# A nanobody on a TPR-like protein, mutation by mutation

Target, a TPR-like protein from leotiomyceta (possibly one domain of it): MYMRALQGYEEVLGPKHTSTLDTVNNLGLLYSDQGNLKESEEMYMRALQGFEETLDAETLPRYRPALDTIWNLGDLFAAKGEVHKAKTIGLRVNYYLLIIRKESSQTT

Starting binder, a 115-residue nanobody (VHH): QVQLQESGGGLVQAGGSLRLSCAVSGITFSMYNFYWYRQAPGKQRELVAIISRMGSTGYADSAKGRFTISRDNTKNTVYLQMDNLKPEDTAVYYCNAARGSLDYWGQGTQVTVSS

Folding the sequences together gives this model.
Amino acid sequence: MYMRALQGYEEVLGPKHTSTLDTVNNLGLLYSDQGNLKESEEMYMRALQGFEETLDAETLPRYRPALDTIWNLGDLFAAKGEVHKAKTIGLRVNYYLLIIRKESSQTT
Amino acid sequence: QVQLQESGGGLVQAGGSLRLSCAVSGITFSMYNFYWYRQAPGKQRELVAIISRMGSTGYADSAKGRFTISRDNTKNTVYLQMDNLKPEDTAVYYCNAARGSLDYWGQGTQVTVSS
């Protein structure tokens, strides 16, 4: 189901369109549910990289599927005992949370 | 079918504490990340805290050191412990369950902090 949707999105919208990347993230979740942690990591990493390449720094943390992908990836690294990778993701999350707070306080 | 029901809001003096609860049904609770958001009158809704499926937590700067998010998978409930409350914390607080593109919201609970 998600594999056919991914192929369709890739052909019509391209591999880095947000609809394509949302489907890639959903595949990551499916693989995680199945215990396929390597495949899950590959999908989450692809989704995150695509979101970071196509969304600007203020948009990315407000696009909740992208924020959710970042959290899921950090959890995956922690579960695998990959402490350095988990820490790197945690620092990135903190940066994005600061961006969200800054924009919310900037109303004139 | 899916329900997120917040409770525990109310009126409290500055410096006081409240514990918000979000009771969840209609989804497999353990598979979701949970967020607390708040919205004050005339302002945009803002993220307060997140707890991941595996229990990792994150906080907005406005909440760090004062608020604690937690979850109880046996009771299908998410909590927000709010300590040292300030008038600027006055808002409607919303619980949000998220799994990829799936997104569910509660109806919110009012928190009012008086000086």

## The site

TPR-type folds are built from helical hairpins and often serve as docking surfaces for other proteins. Here the nanobody is modelled against the helices. Both chains are numbered sequentially, so binder positions do not follow an antibody scheme. Structures and binding effects alike are computed, not measured, and experiments might disagree.

In the starting model, binder Asn33 (CDR1) hydrogen-bonds to target Asp68 and Asn72, while Tyr35 packs on Arg64 and Leu67 and hydrogen-bonds to Asp68. CDR2 covers target Trp71 and Asp75 through Ile50, Ser52, Met54 and Ser56. In CDR3, Arg99 forms a salt bridge with target Asp33, Asp103 forms one with Arg64, and Gly100 offers a backbone hydrogen bond to Asp68. This design is the first parent; any variant predicted to be better replaces it.

## Ser52Tyr, Gly100Asp, Ser101Asp, Asp103Ala

This variant changes Ser52 in CDR2 and three CDR3 residues. It is less likely to bind, by the model, and the parent stays. Ser52 hydrogen-bonds to target Asp75, Ser101 lightly touches Asn26, and Asp103 pairs with Arg64. None of the replacements is placed with confidence, so their contacts are unknown. A likely problem is charge: Gly100Asp puts an acid where the parent meets target Asp68.

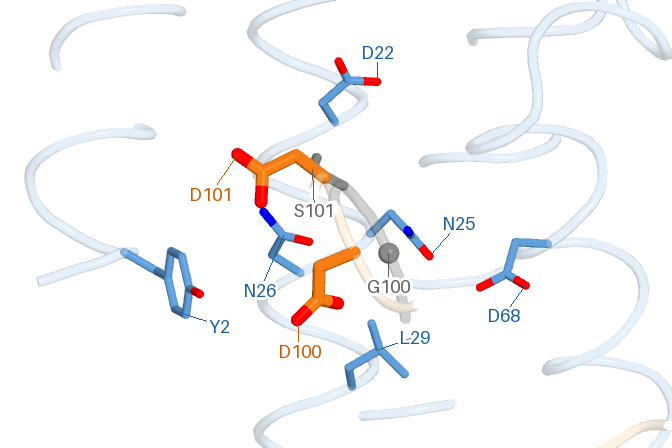
Gly100Asp and Ser101Asp laid onto the parent's pose, with the old side chains gray, the new ones orange, and target residues including Asp22, Asn26 and Asp68 blue. In every panel, a dashed line is a polar contact in that particular model; the description keeps to bonds found in a majority of the models.

## Ser52Leu, Gly58Glu, Asn96Gly, Ser101Tyr

Two CDR2 and two CDR3 mutations come together here. Predicted affinity decreases, and the parent is kept. Ser52 gives up its hydrogen bond to target Asp75, since leucine's side chain cannot form one. The other three positions make only light contacts in the parent: Gly58 with Trp71 and Leu97, Asn96 with Arg64, Ser101 with Asn26. The model offers no dependable arrangement for the new residues, so the blame cannot be divided.

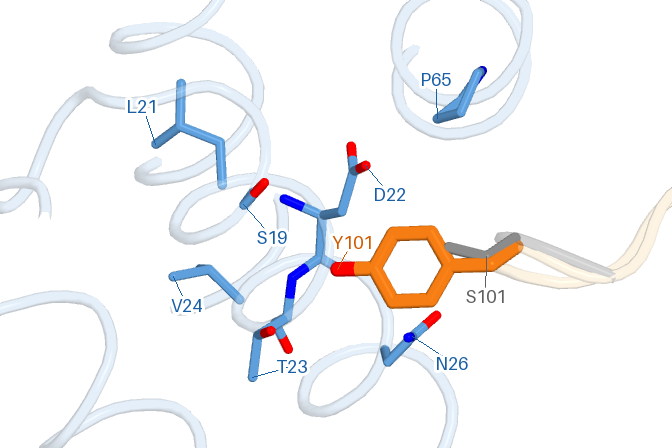
Ser101Tyr laid onto the parent's pose, near target Asp22, Asn26 and Pro65.

## Met54Ser, Gly100Asn, Ser101Asp

The next variant shortens Met54 in CDR2 and alters two neighbors in CDR3. The combination is computed to be unfavorable, leaving the parent unchanged. Met54 packs on target Asp75, and serine probably covers less of that surface. Gly100 supplies the backbone hydrogen bond to Asp68, and Ser101 sits lightly against Asn26. What replaces these contacts is unclear, because the modelled interface is not reliable.

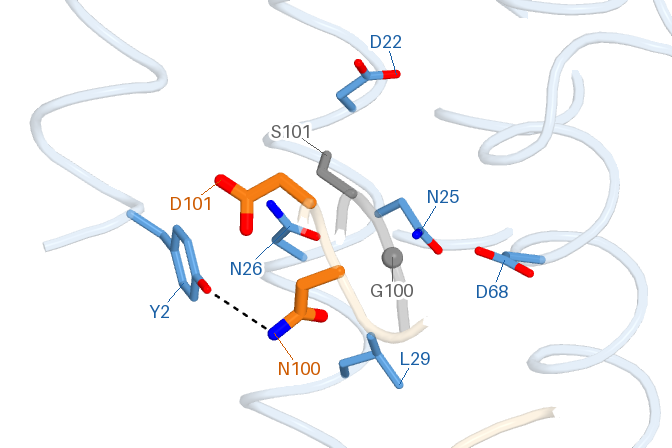
Gly100Asn and Ser101Asp near target Asp22, Asn26 and Asp68.

## Tyr35Leu, Ile50Glu, Tyr59Thr, Arg99Phe

These mutations span all three CDRs. By the model, the variant is less likely to bind than the parent, which carries on. Tyr35 packs on target Arg64 and Leu67 and hydrogen-bonds to Asp68; Ile50 packs on Trp71; Tyr59 only grazes Leu97; Arg99 packs on Leu29 and pairs with Asp33. Phenylalanine has no charge to offer Asp33, which probably contributes to the loss, although the new interface is not confidently resolved.

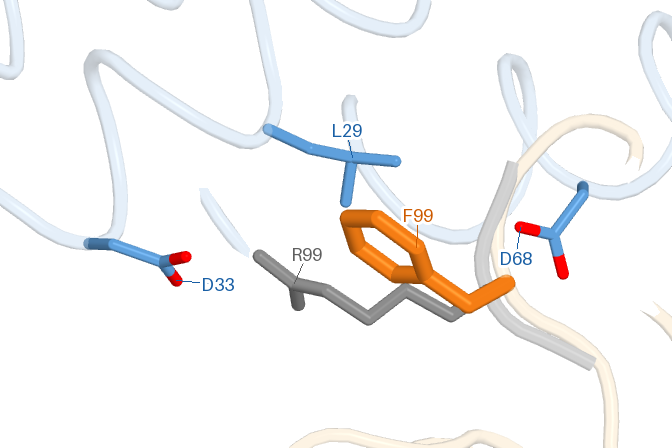
Arg99Phe laid onto the parent's pose, with target Leu29, Asp33 and Asp68.

## Met31Asn, Ser52Asn, Thr57Trp, Asp103Glu

Here CDR1, CDR2 and CDR3 all change. Predicted affinity decreases once more, and the parent holds its place. Met31 lightly touches target Asp33 and Thr57 lightly touches Trp71, whereas Ser52 hydrogen-bonds to Asp75 and Asp103 pairs with Arg64. Asparagine and glutamate keep the polar character of the residues they replace, so lost polarity is not an obvious explanation. Added bulk may be, but no trustworthy pose shows it.

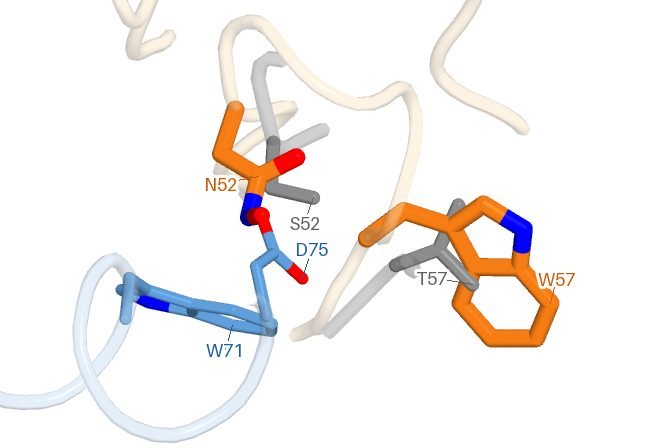
Ser52Asn and Thr57Trp beside target Trp71 and Asp75.

## Ser56Phe, Gly58Asp

Both mutations sit in CDR2, facing the target around Trp71. The pair is computed to be unfavorable, and the parent remains. Ser56 packs on target Trp71, and Gly58 makes slight contact with Trp71 and Leu97. Phenylalanine could in principle stack on a tryptophan, but no confident arrangement supports that here. Perhaps the larger side chains do not fit between the loop and the helix.

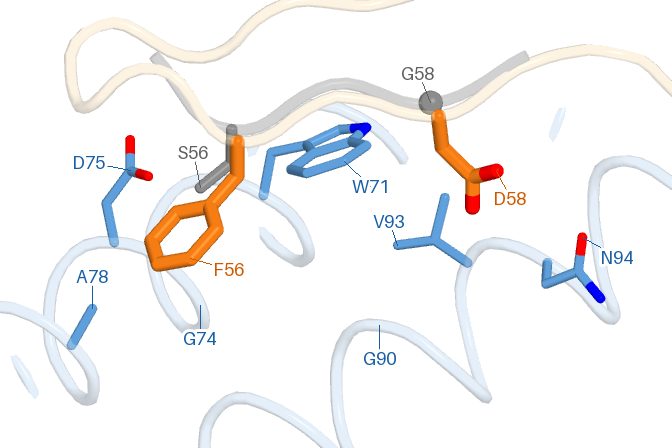
Ser56Phe and Gly58Asp around target Trp71, Val93 and Asn94.

## Tyr35Leu, Ser56Asp, Tyr59Phe, Ser101Phe

One CDR1, two CDR2 and one CDR3 mutation are combined. The model rates this variant less likely to bind, so the parent does not change. Tyr35 has the most to lose: it packs on target Arg64 and Leu67 and hydrogen-bonds to Asp68, and leucine cannot make that hydrogen bond through its side chain. Ser56 packs on Trp71, while Tyr59 and Ser101 make marginal contacts with Leu97 and Asn26. The replacements' own contacts are too uncertain to read.

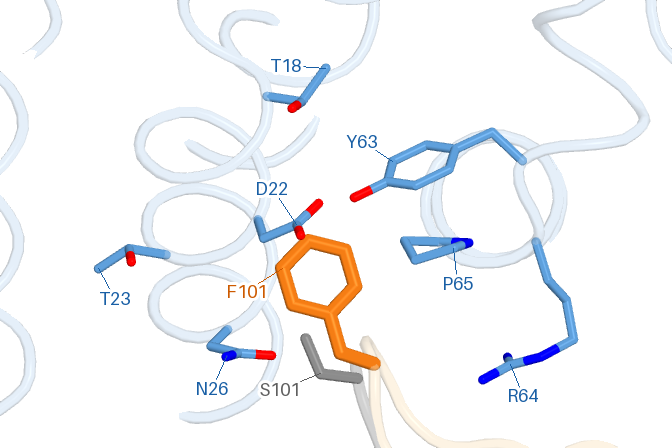
Ser101Phe laid onto the parent's pose, near target Asp22, Asn26, Arg64 and Pro65.

## Ser52Phe, Ser56Ile, Ala98Arg

Two CDR2 serines become hydrophobic, and a CDR3 alanine becomes arginine. Predicted affinity decreases, and the parent is retained. Ser52 hydrogen-bonds to target Asp75, Ser56 packs on Trp71, and Ala98 packs on Arg64. Arginine at 98 would bring one positive charge toward another, a plausible source of repulsion. The model does not settle on an interface that could test this.

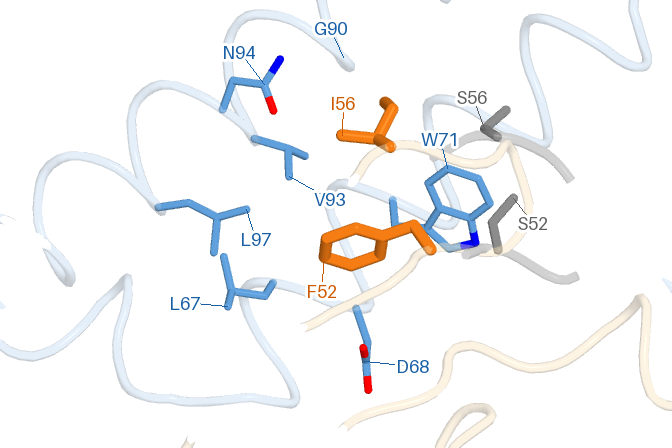
Ser52Phe and Ser56Ile near target Asp68, Trp71 and Val93.

## Met31Lys, Asn33His, Asn96Leu

This variant has two mutations in CDR1 and one in CDR3. It is much more likely to bind, by the model, and becomes the parent. Asn33 hydrogen-bonds to target Asp68 and Asn72; His33 keeps the bond to Asn72 and packs on Asp68 and Trp71, where its aromatic ring probably suits the tryptophan. Asn96 barely meets Arg64, but Leu96 packs on it. Lys31, like Met31, only brushes Asp33. Elsewhere, Arg53 gains a backbone hydrogen bond and a salt bridge to Asp75, while Tyr35 loses its hydrogen bond to Asp68. Credit belongs to the set, not to one mutation.

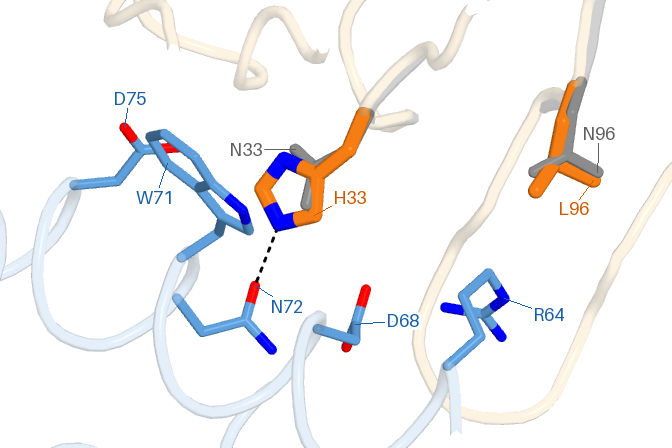
Asn33His and Asn96Leu with target Arg64, Asp68, Trp71 and Asn72.

## Arg99Leu, Ser101Asp

Both mutations are in CDR3 and are made on the new parent. Predicted affinity decreases sharply, so that parent stays. Arg99 packs on target Leu29 and pairs with Asp33; leucine could still offer a hydrophobic surface but not the charge. Ser101 now hydrogen-bonds to Asn26 through both backbone and side chain. Losing the Asp33 salt bridge is a likely cost, though the variant's interface is poorly defined and the two effects cannot be separated.

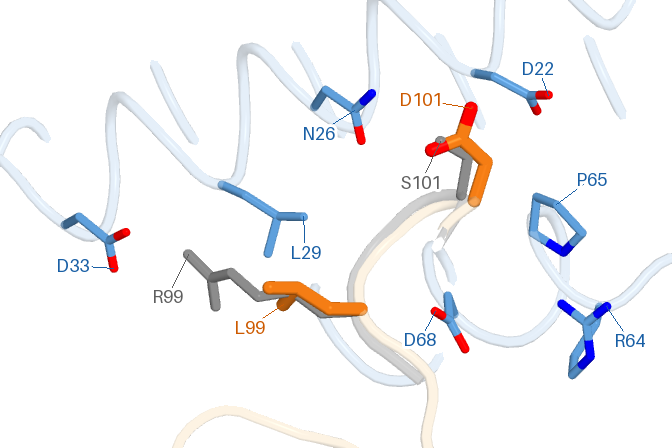
Arg99Leu and Ser101Asp with target Asn26, Leu29 and Asp33.

## Gly58Ser, Tyr59Phe, Ser101Thr

Three modest changes fall in CDR2 and CDR3. Predicted affinity is essentially unchanged, and the parent is not replaced. Ser58 packs on target Trp71 and hydrogen-bonds to Asn94, which glycine does not do. Phe59 still makes only faint contacts, now with Asn94 as well as Leu97. Thr101 packs on Asp22 and keeps the side-chain hydrogen bond to Asn26 but loses the backbone one. Gains and losses may roughly cancel.

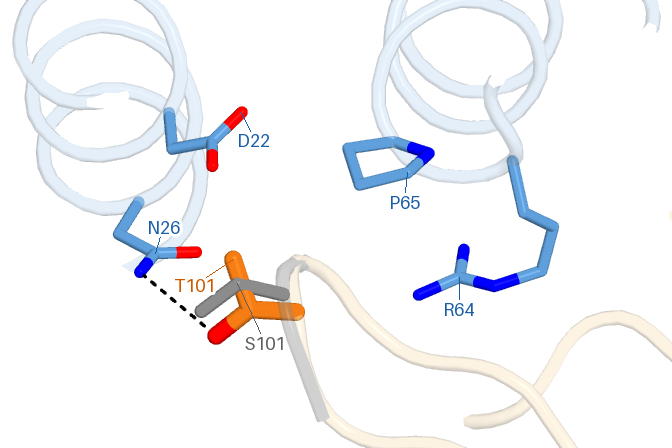
Ser101Thr with target Asp22, Asn26, Arg64 and Pro65.

## Tyr35Arg, Leu102Phe

One mutation is in CDR1 and the other in CDR3. Together they are computed to be strongly unfavorable, and the parent continues. Arg35 still packs on target Arg64 and gains a salt bridge with Asp68. Phe102 adds only a light touch on Asn26. Meanwhile, His33 stops packing on Trp71, and the backbone hydrogen bonds from Met54 to Asp75 and Gly100 to Asp68 disappear. One new charge pair apparently does not repay those losses.

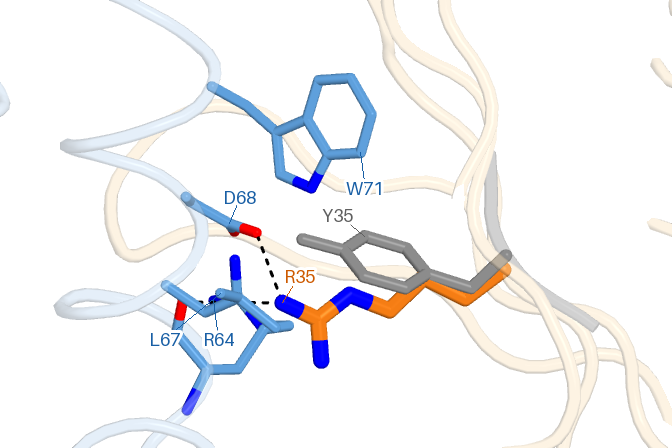
Tyr35Arg with target Arg64, Leu67, Asp68 and Trp71.

## Met54Leu, Ser56Gly, Ser101Thr, Asp103Gln

Two CDR2 and two CDR3 mutations arrive together. This variant is more likely to bind, by the model, and takes over as the parent. Leu54 keeps the backbone hydrogen bond to target Asp75 and the packing on it, while Gly56 barely meets Trp71. Thr101 adds packing on Asp22 and retains both hydrogen bonds to Asn26. Gln103 exchanges the Arg64 salt bridge for a hydrogen bond, and Arg53 loses its salt bridge with Asp75. With several contacts weakened, the contact changes do not clearly explain the gain.

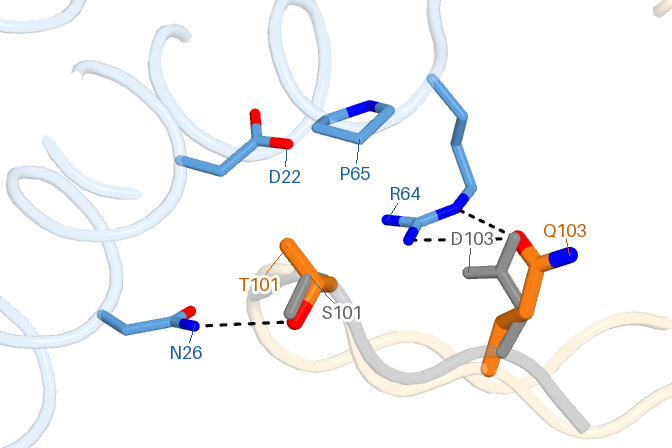
Ser101Thr and Asp103Gln with target Asp22, Asn26 and Arg64.

## Arg53Ala, Gly58Ser

Both mutations are in CDR2. Predicted affinity increases, and this variant becomes the parent. In the previous parent, Arg53 contacts target Asp75 only through a backbone hydrogen bond, and Ala53 preserves it. Gly58 lightly touches several residues; Ser58 packs on Val93 and hydrogen-bonds to Asn94. That added polar contact may help, but the two mutations are not tested apart.

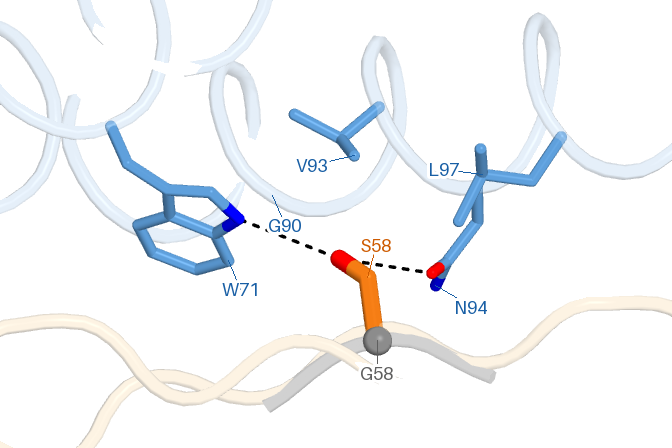
Gly58Ser with target Trp71, Val93, Asn94 and Leu97.

## Tyr35Leu, Ile50Leu, Leu54Phe, Ser58Tyr

One CDR1 and three CDR2 mutations are made on this parent. The variant is far less likely to bind, by the model, and the parent stands. Tyr35 packs on target Arg64 and Leu67, Ile50 on Trp71, and Leu54 on Asp75; Ser58 packs on Val93 and hydrogen-bonds to Asn94. Phenylalanine and tyrosine are much larger than the residues they replace, so crowding is plausible, but no reliable pose confirms it.

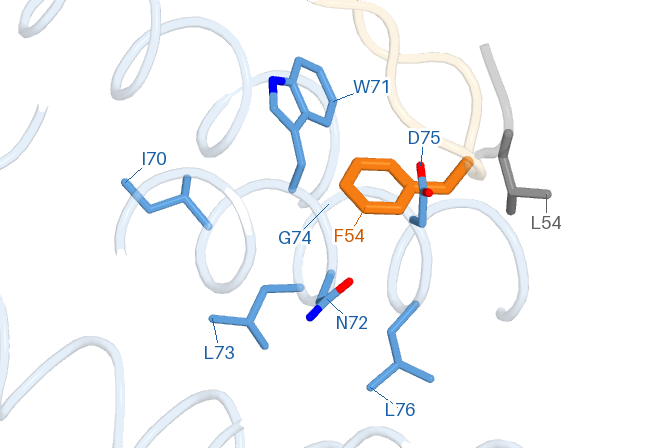
Leu54Phe laid onto the parent's pose, with target Trp71, Asn72 and Asp75.

## His33Ile, Leu54Ile

This pair changes one residue in CDR1 and one in CDR2. It is computed to be strongly unfavorable, and the parent is kept. Ile33 still packs on target Asp68 but loses the packing on Trp71 and the hydrogen bond to Asn72, as expected for a side chain with neither an aromatic ring nor a polar group. Ile54 packs on Asp75 without the backbone hydrogen bond. Tyr35 regains a hydrogen bond to Asp68 but leaves Leu67, and packing by Ser58 on Val93 and Leu96 on Arg64 is lost.

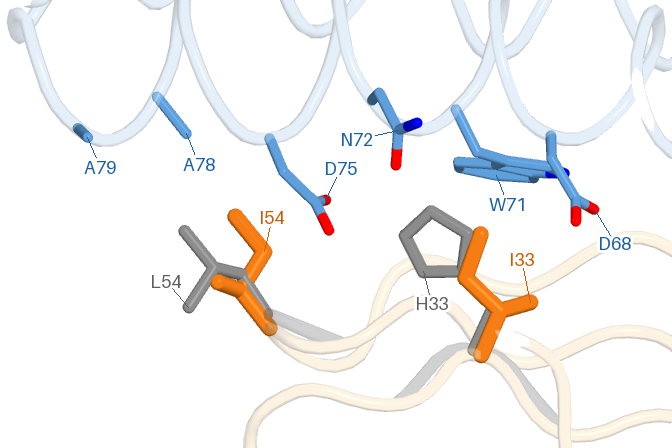
His33Ile and Leu54Ile with target Asp68, Trp71, Asn72 and Asp75.

## Leu96Val, Arg99Gly, Gly100Tyr, Thr101Gly

All four mutations fall in CDR3. Predicted affinity drops sharply, and the parent remains. Leu96 packs on target Arg64; Arg99 packs on Leu29 and pairs with Asp33; Gly100 makes backbone hydrogen bonds to Arg64 and Asp68; Thr101 packs on Asp22 and hydrogen-bonds to Asn26. Glycine at 99 removes the charge facing Asp33, a probable part of the loss. The new loop has no dependable placement.

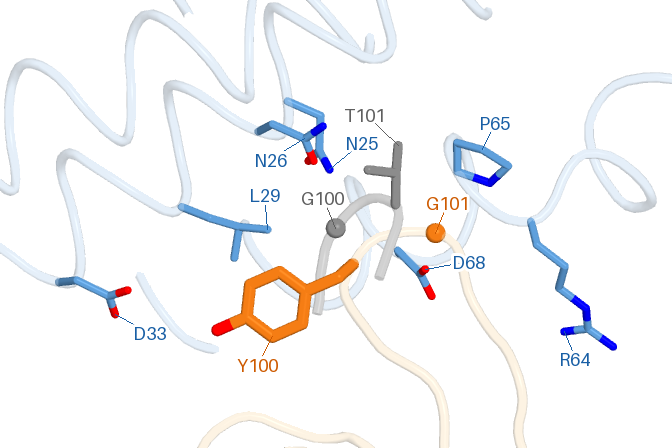
Gly100Tyr and Thr101Gly with target Asn26, Arg64 and Asp68.

## The final design

The last parent, the Arg53Ala, Gly58Ser variant, is the best design overall, and its predicted affinity is far higher than that of the start: QVQLQESGGGLVQAGGSLRLSCAVSGITFSKYHFYWYRQAPGKQRELVAIISALGGTSYADSAKGRFTISRDNTKNTVYLQMDNLKPEDTAVYYCLAARGTLQYWGQGTQVTVSS

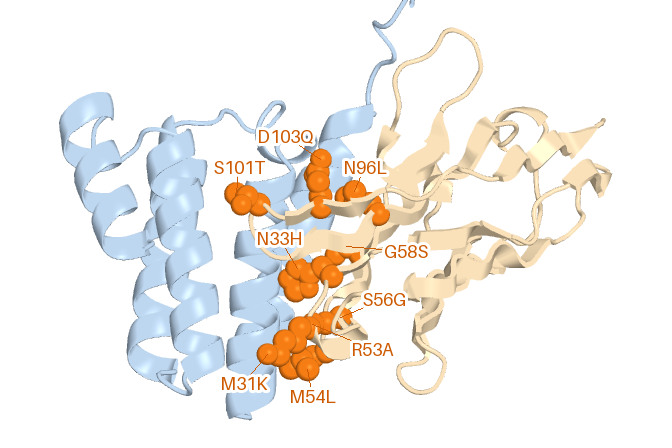
The whole final complex, with the target pale blue, the binder pale orange, and side chains that differ from the start shown as orange spheres.

## What this target wants from a binder

Mutations were always made in groups, so these lessons are leanings. The predictions favor a positive charge at binder position 99, facing target Asp33: phenylalanine, leucine and glycine all appear there in unfavorable variants. Lys31 also pairs with Asp33 in the final model. Position 33 favors histidine, a polar aromatic that meets Trp71 and Asn72, over isoleucine. Tyrosine looks best kept at 35, where leucine and arginine both fare poorly.

Around Trp71 and Asp75, the predictions favor Ile50, a small Ser52, Leu54, and little bulk at 56. Alanine suffices at 53, where the contact comes from the backbone. Serine at 58 can reach Asn94, while acids and tyrosine there accompany losses.

In CDR3, Leu96 and small Ala98 pack on Arg64, Gly100 is best left alone, and position 101 favors serine or threonine near Asn26. Gln103 can replace the original acid, so a salt bridge to Arg64 does not seem essential. Above all, avoid new acids near Asp22 and Asp68, a second arginine beside Arg64, and large side chains at 52, 56, 100 and 101.